Researcher: The target is a cupin domain protein of the (S)-ureidoglycine aminohydrolase type, from Gammaproteobacteria: MTKIIQRQASAEEKQQSQQWELWESGDTDRFEYGYDRDVQFVVQSGEAVIHSPTNPPVSVGPGNHVTIRKGVEGRWAISSPITNRYQYI

The starting design is a 94-residue minibinder: MSRRLRRRVRRELIRLLRRVVREHPRARRILVTLRIVIIDDDGEEALLVLRIEMKRPGASARSIRRAARTVLKPIDFVTGSPVEDVEVEIRALD

Modelled complex:
Amino acid sequence: MTKIIQRQASAEEKQQSQQWELWESGDTDRFEYGYDRDVQFVVQSGEAVIHSPTNPPVSVGPGNHVTIRKGVEGRWAISSPITNRYQYI
Amino acid sequence: MSRRLRRRVRRELIRLLRRVVREHPRARRILVTLRIVIIDDDGEEALLVLRIEMKRPGASARSIRRAARTVLKPIDFVTGSPVEDVEVEIRALD
């Protein structure tokens, strides 16, 4: 069962996501978190890999749409500072 | 997270960041642990842990404030549940 879903965002999603909340990683290059709700986001800039015990590593970069399901234990390795627009589902 | 809670956590982060920078001048990295108390869908408290690893900030007020902002941003990104409290711990890493 896939709990992290990565794909290219549609043109409509990219436009709609501009109204979502903004997150910038800044000086963070790794963080770990256990997700307590489903979240979706569109990456505007930057690159990272999301590791978890239950999924293969997921690369994320500009233009990607990502869904992370509740219960994922995510470990982010950020190689280029991330800016994303996120919304809880 | 409420504006009042965010302001209190930011103030605590700045205090702890200044301390770790002063006490560990050779450390290259720090680990910030946030213990986040949320209210779940059943109305019960739950504890979530967010761990952030980052470069040790410079000692200037500007660098410390930027680091604090960097730490605060993920809280809303990682949880959509109401946040009741956040406890902060910072450790130097080699």
């Amino acid at each position: 069962m896939t709990k992290i879903i990565q794909r290219q965002a549609s043109a409509e999603e990219k436009q709609q996501s501009q109204q979502w909340e903004l997150w910038e990683s800044g000086d963070t290059d790794r963080f770990e978190y256990g997700y307590d709700r489903d979240v979706q986001f569109v990456v505007q800039s930057g690159e990272a890999v999301i590791h978890s015990p239950t999924n293969p590593p997921v690369s994320v970069g500009p233009g990607n749409h990502v869904t992370i399901r509740k219960g994922v234990e995510g470990r982010w390795a950020i190689s280029s500072p991330i800016t994303n627009r996120y919304q809880y589902i | 997270m409420s504006r009042r809670l965010r302001r209190r956590v930011r103030r605590e982060l700045i205090r702890l960041l200044r301390r770790v920078v002063r006490e560990h001048p050779r450390a290259r990295r720090i680990l910030v642990t946030l213990r986040i108390v949320i209210i779940d869908d059943d109305g019960e408290e739950a504890l979530l842990v967010l761990r952030i690893e980052m470069k040790r900030p410079g000692a200037s007020a500007r660098s410390i404030r930027r680091a604090a902002r960097t730490v605060l941003k993920p809280i809303d990104f990682v949880t959509g549940s109401p946040v009741e409290d956040v406890e902060v711990e910072i450790r130097a890493l080699d």

Where do they meet?

Modeller: The binder's second strand pairs with the target's strand around Asp29 to Glu32. Its second helix rests on target aromatics, including Trp23, Phe31 and Tyr33, and the following loop reaches target Asp36 and Arg37. All the structures and binding effects here are computed predictions, not measurements.

Researcher: Binder Arg29 forms a salt bridge with target Asp29, and binder Gly80 grazes target Asp36, Arg37 and Tyr88. What happens with asparagine in place of Arg29 and phenylalanine in place of Gly80?

Modeller: The predicted effect is strongly negative. No reliable binding arrangement emerges. A bulky ring may crowd the loop, though the two edits cannot be separated.

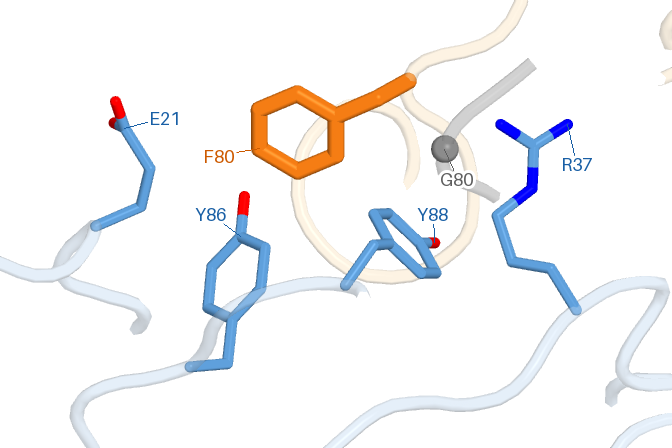
Phenylalanine in place of binder Gly80, with old in gray, new in orange, and target Glu21, Arg37, Tyr86 and Tyr88 in blue. Each close-up shows one of several predicted models, with close polar atoms joined by dashes; some don't hold up in repeat predictions, and the text doesn't count them.

Researcher: What about valine in place of Lys73, which brushes target Trp23 and Glu24, with aspartate in place of Ser81, which hydrogen-bonds to target Asp36 and Arg37?

Modeller: This mutant is expected to be a weaker binder. Its placement is uncertain, but valine's poor fit to helices could contribute.

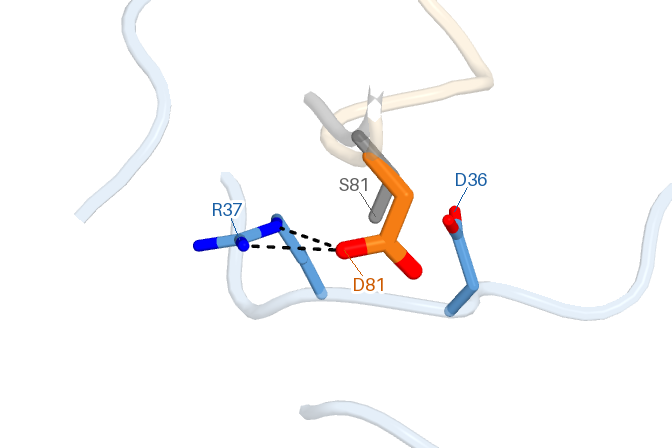
Aspartate in place of binder Ser81, beside target Asp36 and Arg37.

Researcher: Binder Phe77 nestles among target Trp23, Phe31, Phe41, Trp76 and Tyr86. How does isoleucine in place of Phe77 fare, with alanine in place of Arg29, the partner of target Asp29?

Modeller: The pair is predicted to be severely damaging. There is no trustworthy complex to inspect, though isoleucine plausibly fills that aromatic pocket poorly.

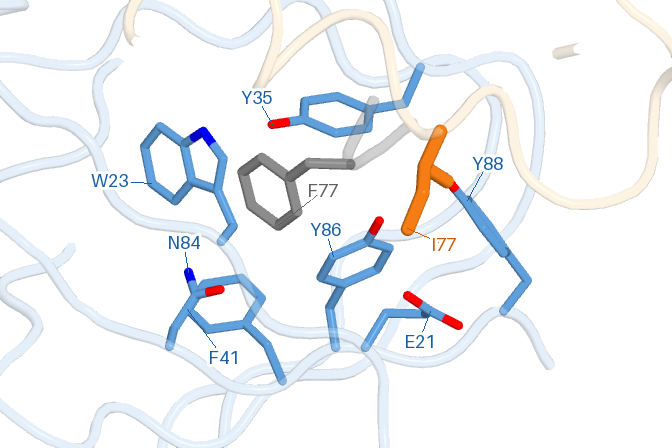
Isoleucine in place of binder Phe77, overlaid on the earlier pose, with target Trp23, Phe41 and Tyr86.

Researcher: Take tyrosine in place of both Val78 and Thr79. The valine touches target Tyr33, while the threonine hydrogen-bonds to target Asp36 and, through its backbone, Tyr88.

Modeller: That is expected to reduce affinity greatly. The binder finds no convincing position, perhaps because two large rings cannot fit where the helix ends.

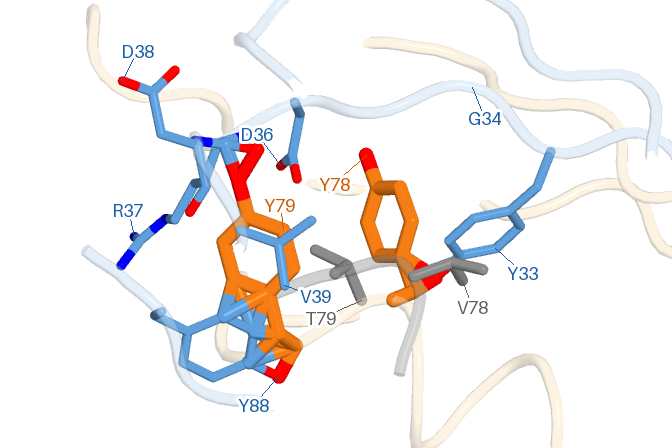
Tyrosine in place of binder Val78 and Thr79, near target Tyr33, Asp36 and Tyr88.

Researcher: Binder Glu53 pairs its backbone with target Asp29 and Arg30. What about valine in place of Glu53, with aspartate again in place of Ser81, next to target Asp36 and Arg37?

Modeller: These edits are predicted to be tolerated, without gain, so the starting design stays. Valine keeps the strand pairing, and the aspartate forms a salt bridge with target Arg37, possibly offset by repulsion from Asp36. This casts suspicion on the valine at binder position 73 in the earlier mutant.

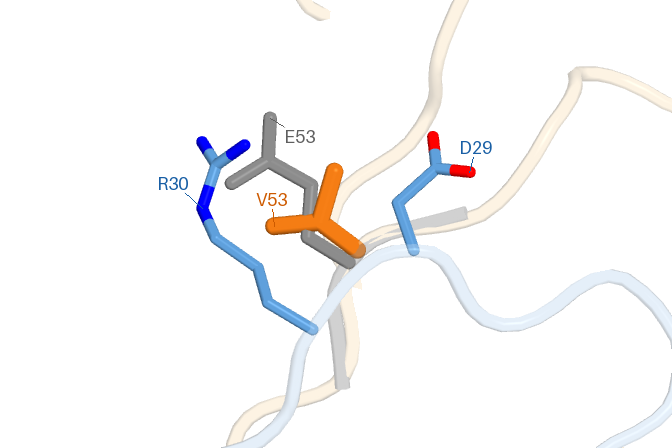
Valine in place of binder Glu53, with target Asp29 and Arg30.

Researcher: And phenylalanine in place of Val78, which leans on target Tyr33, with asparagine in place of Thr79, which bonds to target Asp36 and Tyr88?

Modeller: A much weaker binder is expected, with no dependable pose. Both mutants with a ring at binder position 78 do badly, which suggests limited room, although both also alter position 79.

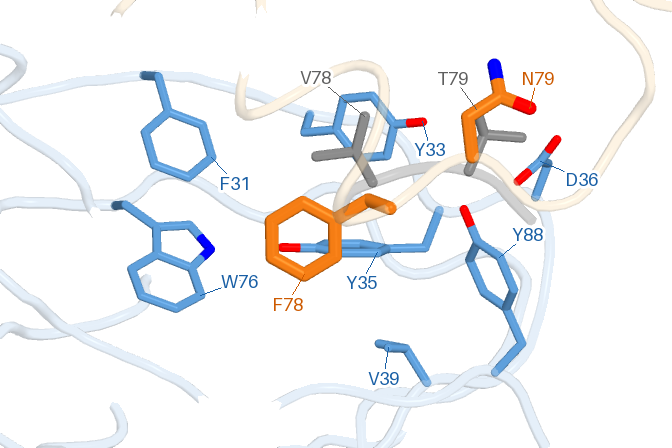
Phenylalanine in place of binder Val78 and asparagine in place of Thr79, near target Phe31, Tyr33 and Asp36.

Researcher: On the pairing strand, consider isoleucine in place of Arg51, whose backbone bonds to target Glu32, and tyrosine in place of Ile52, which contacts target Thr28.

Modeller: Here the predicted effect is negative, and the complex is unresolved. Tyrosine may be too large, or the arginine's charge may be missed near this acidic strand.

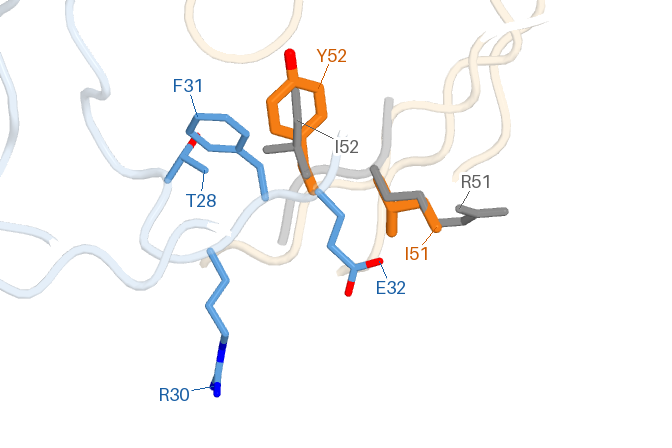
Isoleucine in place of binder Arg51 and tyrosine in place of Ile52, with target Thr28, Arg30, Phe31 and Glu32.

Researcher: Binder Asp41 makes a salt bridge from a loop to target Arg37, and binder Thr70 sits against target Asp27 and Thr28. What of tyrosine in place of Asp41 and lysine in place of Thr70?

Modeller: They are expected to reduce affinity sharply. With no credible pose, the lost charge pair and crowding by lysine are only possible explanations.

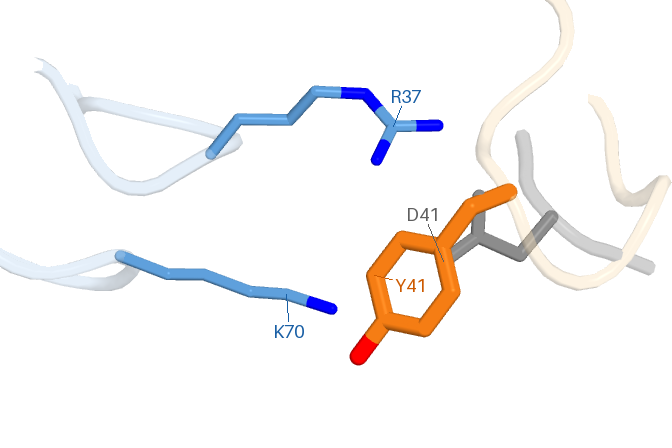
Tyrosine in place of binder Asp41, overlaid on the earlier pose, with target Arg37 and Lys70.

Researcher: Next is tyrosine in place of Leu50, which lies against target Phe31 and Tyr33, plus glutamine in place of Gly80, which skims target Asp36, Arg37 and Tyr88.

Modeller: The combination is predicted to be damaging. The binder's position becomes doubtful, and either larger side chain might obstruct a close approach.

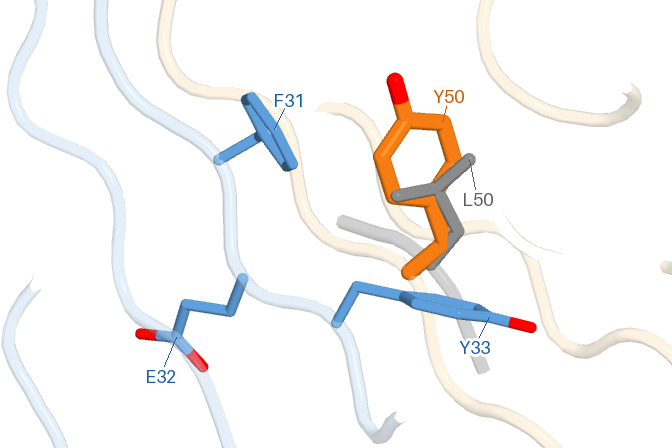
Tyrosine in place of binder Leu50, beside target Phe31, Glu32 and Tyr33.

Researcher: How about isoleucine in place of Val49, in marginal contact with target Glu32 and Tyr33, and valine in place of Thr79, the hydrogen-bond partner of target Asp36 and Tyr88?

Modeller: This is expected to enhance affinity, and both edits carry forward in the best design so far. Binder Val79 gives up the bond to target Asp36, meets Tyr33 and keeps its backbone bond to Tyr88. Binder Gly80 and Ser81 gain backbone bonds to target Asp36, as does binder Asp76 to target Tyr86. The isoleucine stays peripheral, so nonpolar packing in the loop seems the likelier cause, though neither edit is isolated.

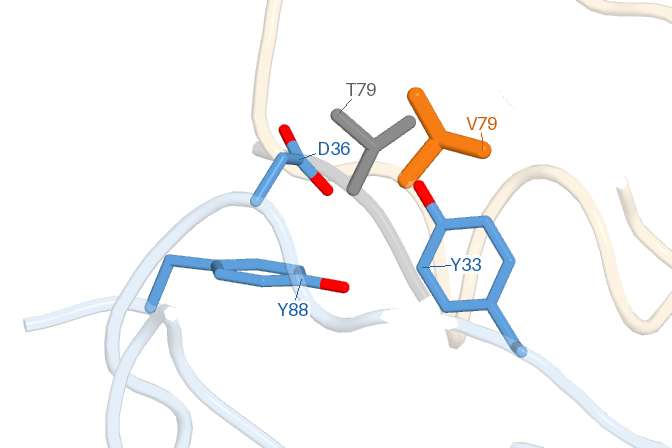
Valine in place of binder Thr79, with target Tyr33, Asp36 and Tyr88.

Researcher: On that design, what does methionine in place of Arg51, paired with target Glu32, do alongside leucine in place of Phe77 in the aromatic pocket?

Modeller: The predicted effect is negative and large. No clear binding mode remains. Leucine, like isoleucine, may be a poor substitute for a flat ring, but this is also another setback involving the loss of binder Arg51.

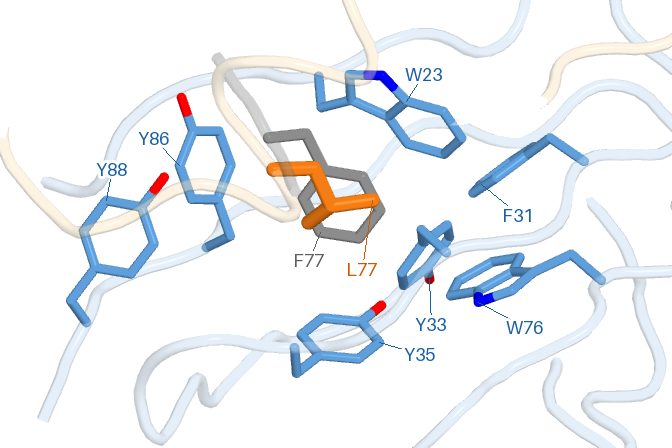
Leucine in place of binder Phe77, among target Trp23, Phe31, Trp76 and Tyr86.

Researcher: And asparagine in place of both Arg29, which pairs with target Asp29, and Leu50, which covers target Phe31 and Tyr33?

Modeller: That mutant is expected to be a far weaker binder than the best design so far. It cannot be placed reliably. A polar amide may be ill suited to those target rings.

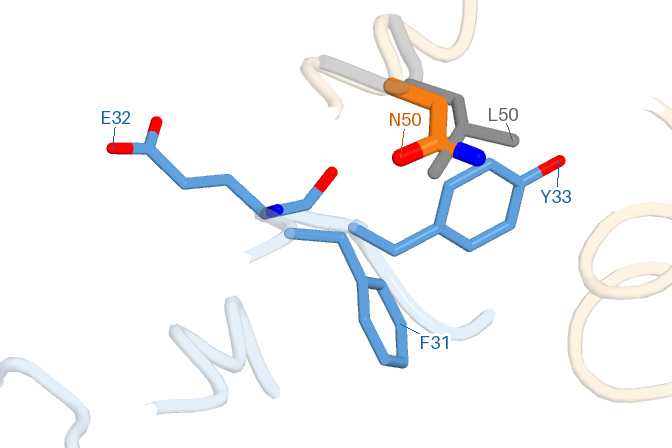
Asparagine in place of binder Leu50, near target Phe31, Glu32 and Tyr33.

Researcher: Binder Arg29 and Lys73 now form salt bridges with target Asp29 and Glu24, respectively. What about valine in place of Arg29 and glutamate in place of Lys73?

Modeller: The predicted effect is neutral, and neither is kept. Valine makes no lasting contact, while glutamate hydrogen-bonds to the backbone of target Glu24 despite their like charges. Binder Lys55 picks up target Asp29, perhaps compensating. Losing binder Arg29 therefore need not explain the earlier setbacks.

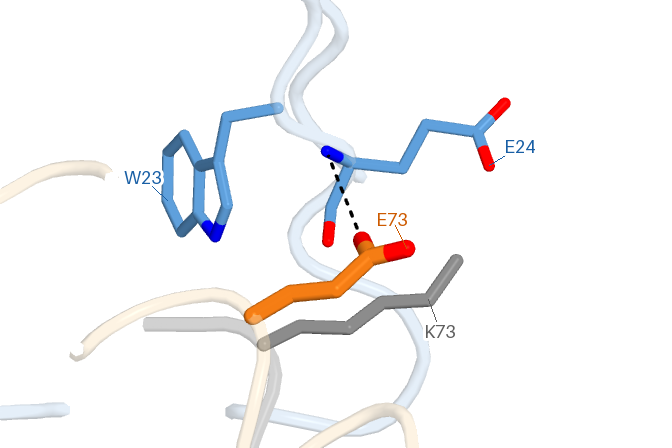
Glutamate in place of binder Lys73, beside target Trp23 and Glu24.

Researcher: Consider arginine in place of Leu48, which touches target Tyr33 and Asp36 from the strand, and lysine in place of Arg66, which pairs with target Asp27 from the helix.

Modeller: Together they are predicted to be highly advantageous, and both join the best design so far. The arginine still contacts target Tyr33, the lysine keeps the salt bridge, and binder Ile38 settles against target Asp36. Extra positive charge may suit this acidic surface, but these modest contact changes do not explain so large a gain.

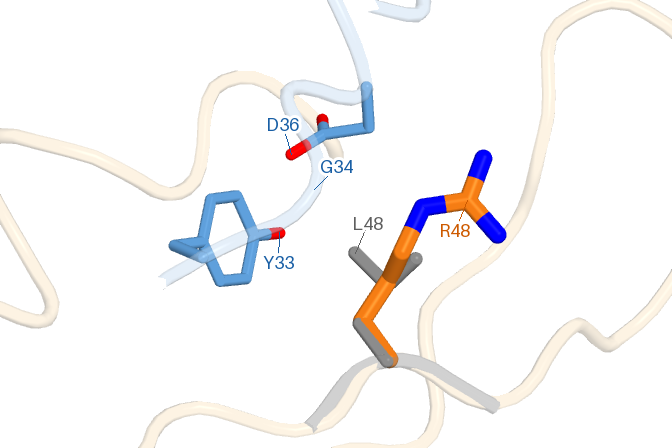
Arginine in place of binder Leu48, with target Tyr33, Gly34 and Asp36.

Researcher: What follows from tyrosine in place of Arg29, opposite target Asp29, and methionine in place of Phe77, whose pocket contacts now include target Asn84?

Modeller: The edits are expected to reduce affinity. Tyrosine hydrogen-bonds to target Asp29. Methionine reaches target Trp23, Phe31 and Tyr86 but loses Phe41, Trp76 and Asn84, which suggests an underfilled pocket.

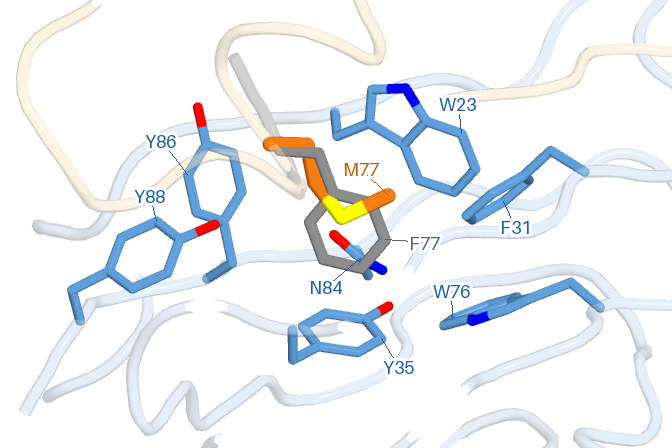
Methionine in place of binder Phe77, among target Trp23, Phe31, Trp76, Asn84 and Tyr86.

Researcher: Binder Gly58 sits in a loop without stable target contact, and binder Pro74, in the helix, only grazes target Trp23 and Thr28. What about serine in place of Gly58 and threonine in place of Pro74?

Modeller: The predicted effect is strongly positive, making this the best design so far. Threonine rests against target Trp23 and hydrogen-bonds to it, while serine stays out of contact. Binder Lys55 extends the backbone pairing to target Asp27, as binder Lys66 and Thr70 lose their contacts in that area. Removing proline may also relax the helix, though a contribution from serine cannot be excluded.

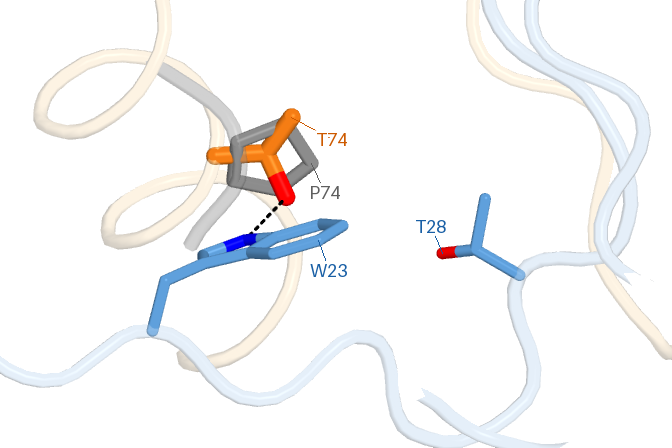
Threonine in place of binder Pro74, near target Trp23 and Thr28.

Researcher: How does serine in place of Met54, lightly touching target Asp27 through Asp29, fare with tryptophan in place of Phe77 in the pocket?

Modeller: The pair is predicted to be tolerated but no better, so it is not kept. Serine contacts target Asp27, and tryptophan retains all the aromatic partners, consistent with the pocket preferring a ring.

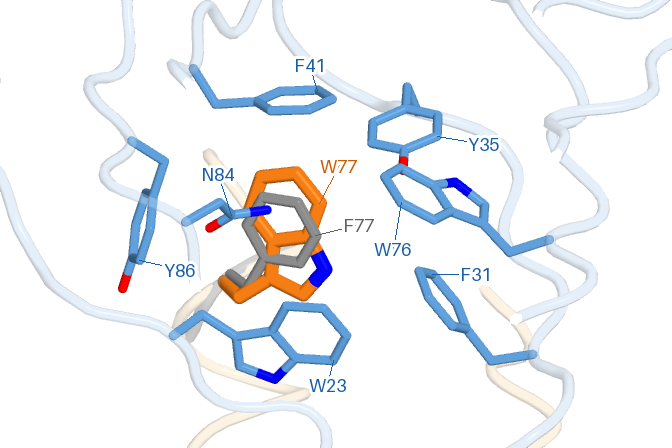
Tryptophan in place of binder Phe77, among target Trp23, Phe31, Phe41, Trp76 and Tyr86.

Researcher: And glutamate in place of Asp41, now bridging to target Arg37 and Lys70, with alanine in place of Leu50, now against target Tyr33?

Modeller: Affinity is expected to stay about level, and the best design so far stands. Glutamate preserves both salt bridges and alanine still touches target Tyr33. Chemical character may matter more than exact length at these positions.

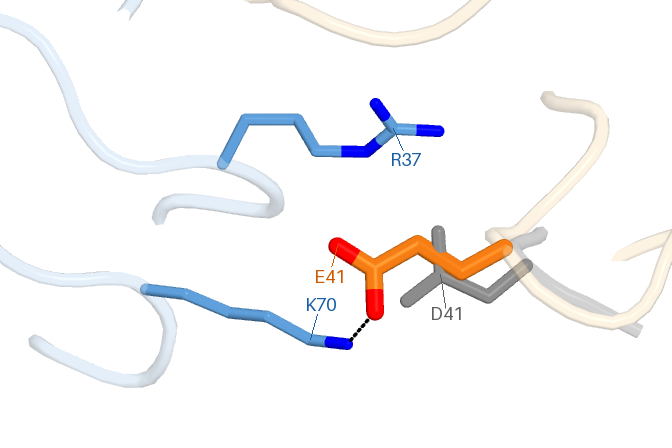
Glutamate in place of binder Asp41, with target Arg37 and Lys70.

Researcher: Which design is best overall?

Modeller: It is this one: MSRRLRRRVRRELIRLLRRVVREHPRARRILVTLRIVIIDDDGEEALRILRIEMKRPSASARSIRKAARTVLKTIDFVVGSPVEDVEVEIRALD

It carries Arg48, Ile49, Ser58, Lys66, Thr74 and Val79. Its interface is confidently modelled, and it is expected to be a much stronger binder than the start.

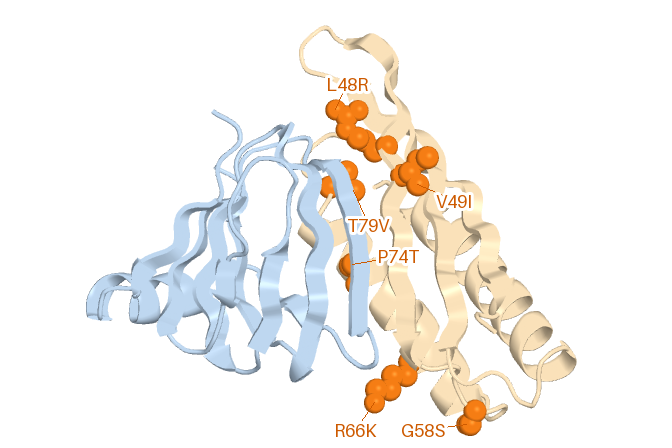
The whole final complex, with the target pale blue, the binder pale orange, and side chains that differ from the start as orange spheres.

Researcher: So what does this target want from a binder?

Modeller: The predictions favor a paired strand beside an aromatic anchor. Binder positions 51, 53 and 55 supply backbone bonds along target Asp27 to Glu32, while phenylalanine or tryptophan at binder position 77 fills the pocket. Around it, they favor compact side chains: threonine at 74 against target Trp23, and valines at 78 and 79 against target Tyr33. That tyrosine also takes binder Arg48 and a nonpolar leucine or alanine at 50. An acid at binder position 41 complements target Arg37 and Lys70, whereas binder Arg29 appears replaceable.

Because the edits come in pairs, individual preferences remain inferences. With that limit, the predictions argue against nonaromatic residues at binder position 77, rings at 78, bulk at 80, tyrosine or asparagine at 50, and giving up the acid at 41 or the arginine at 51.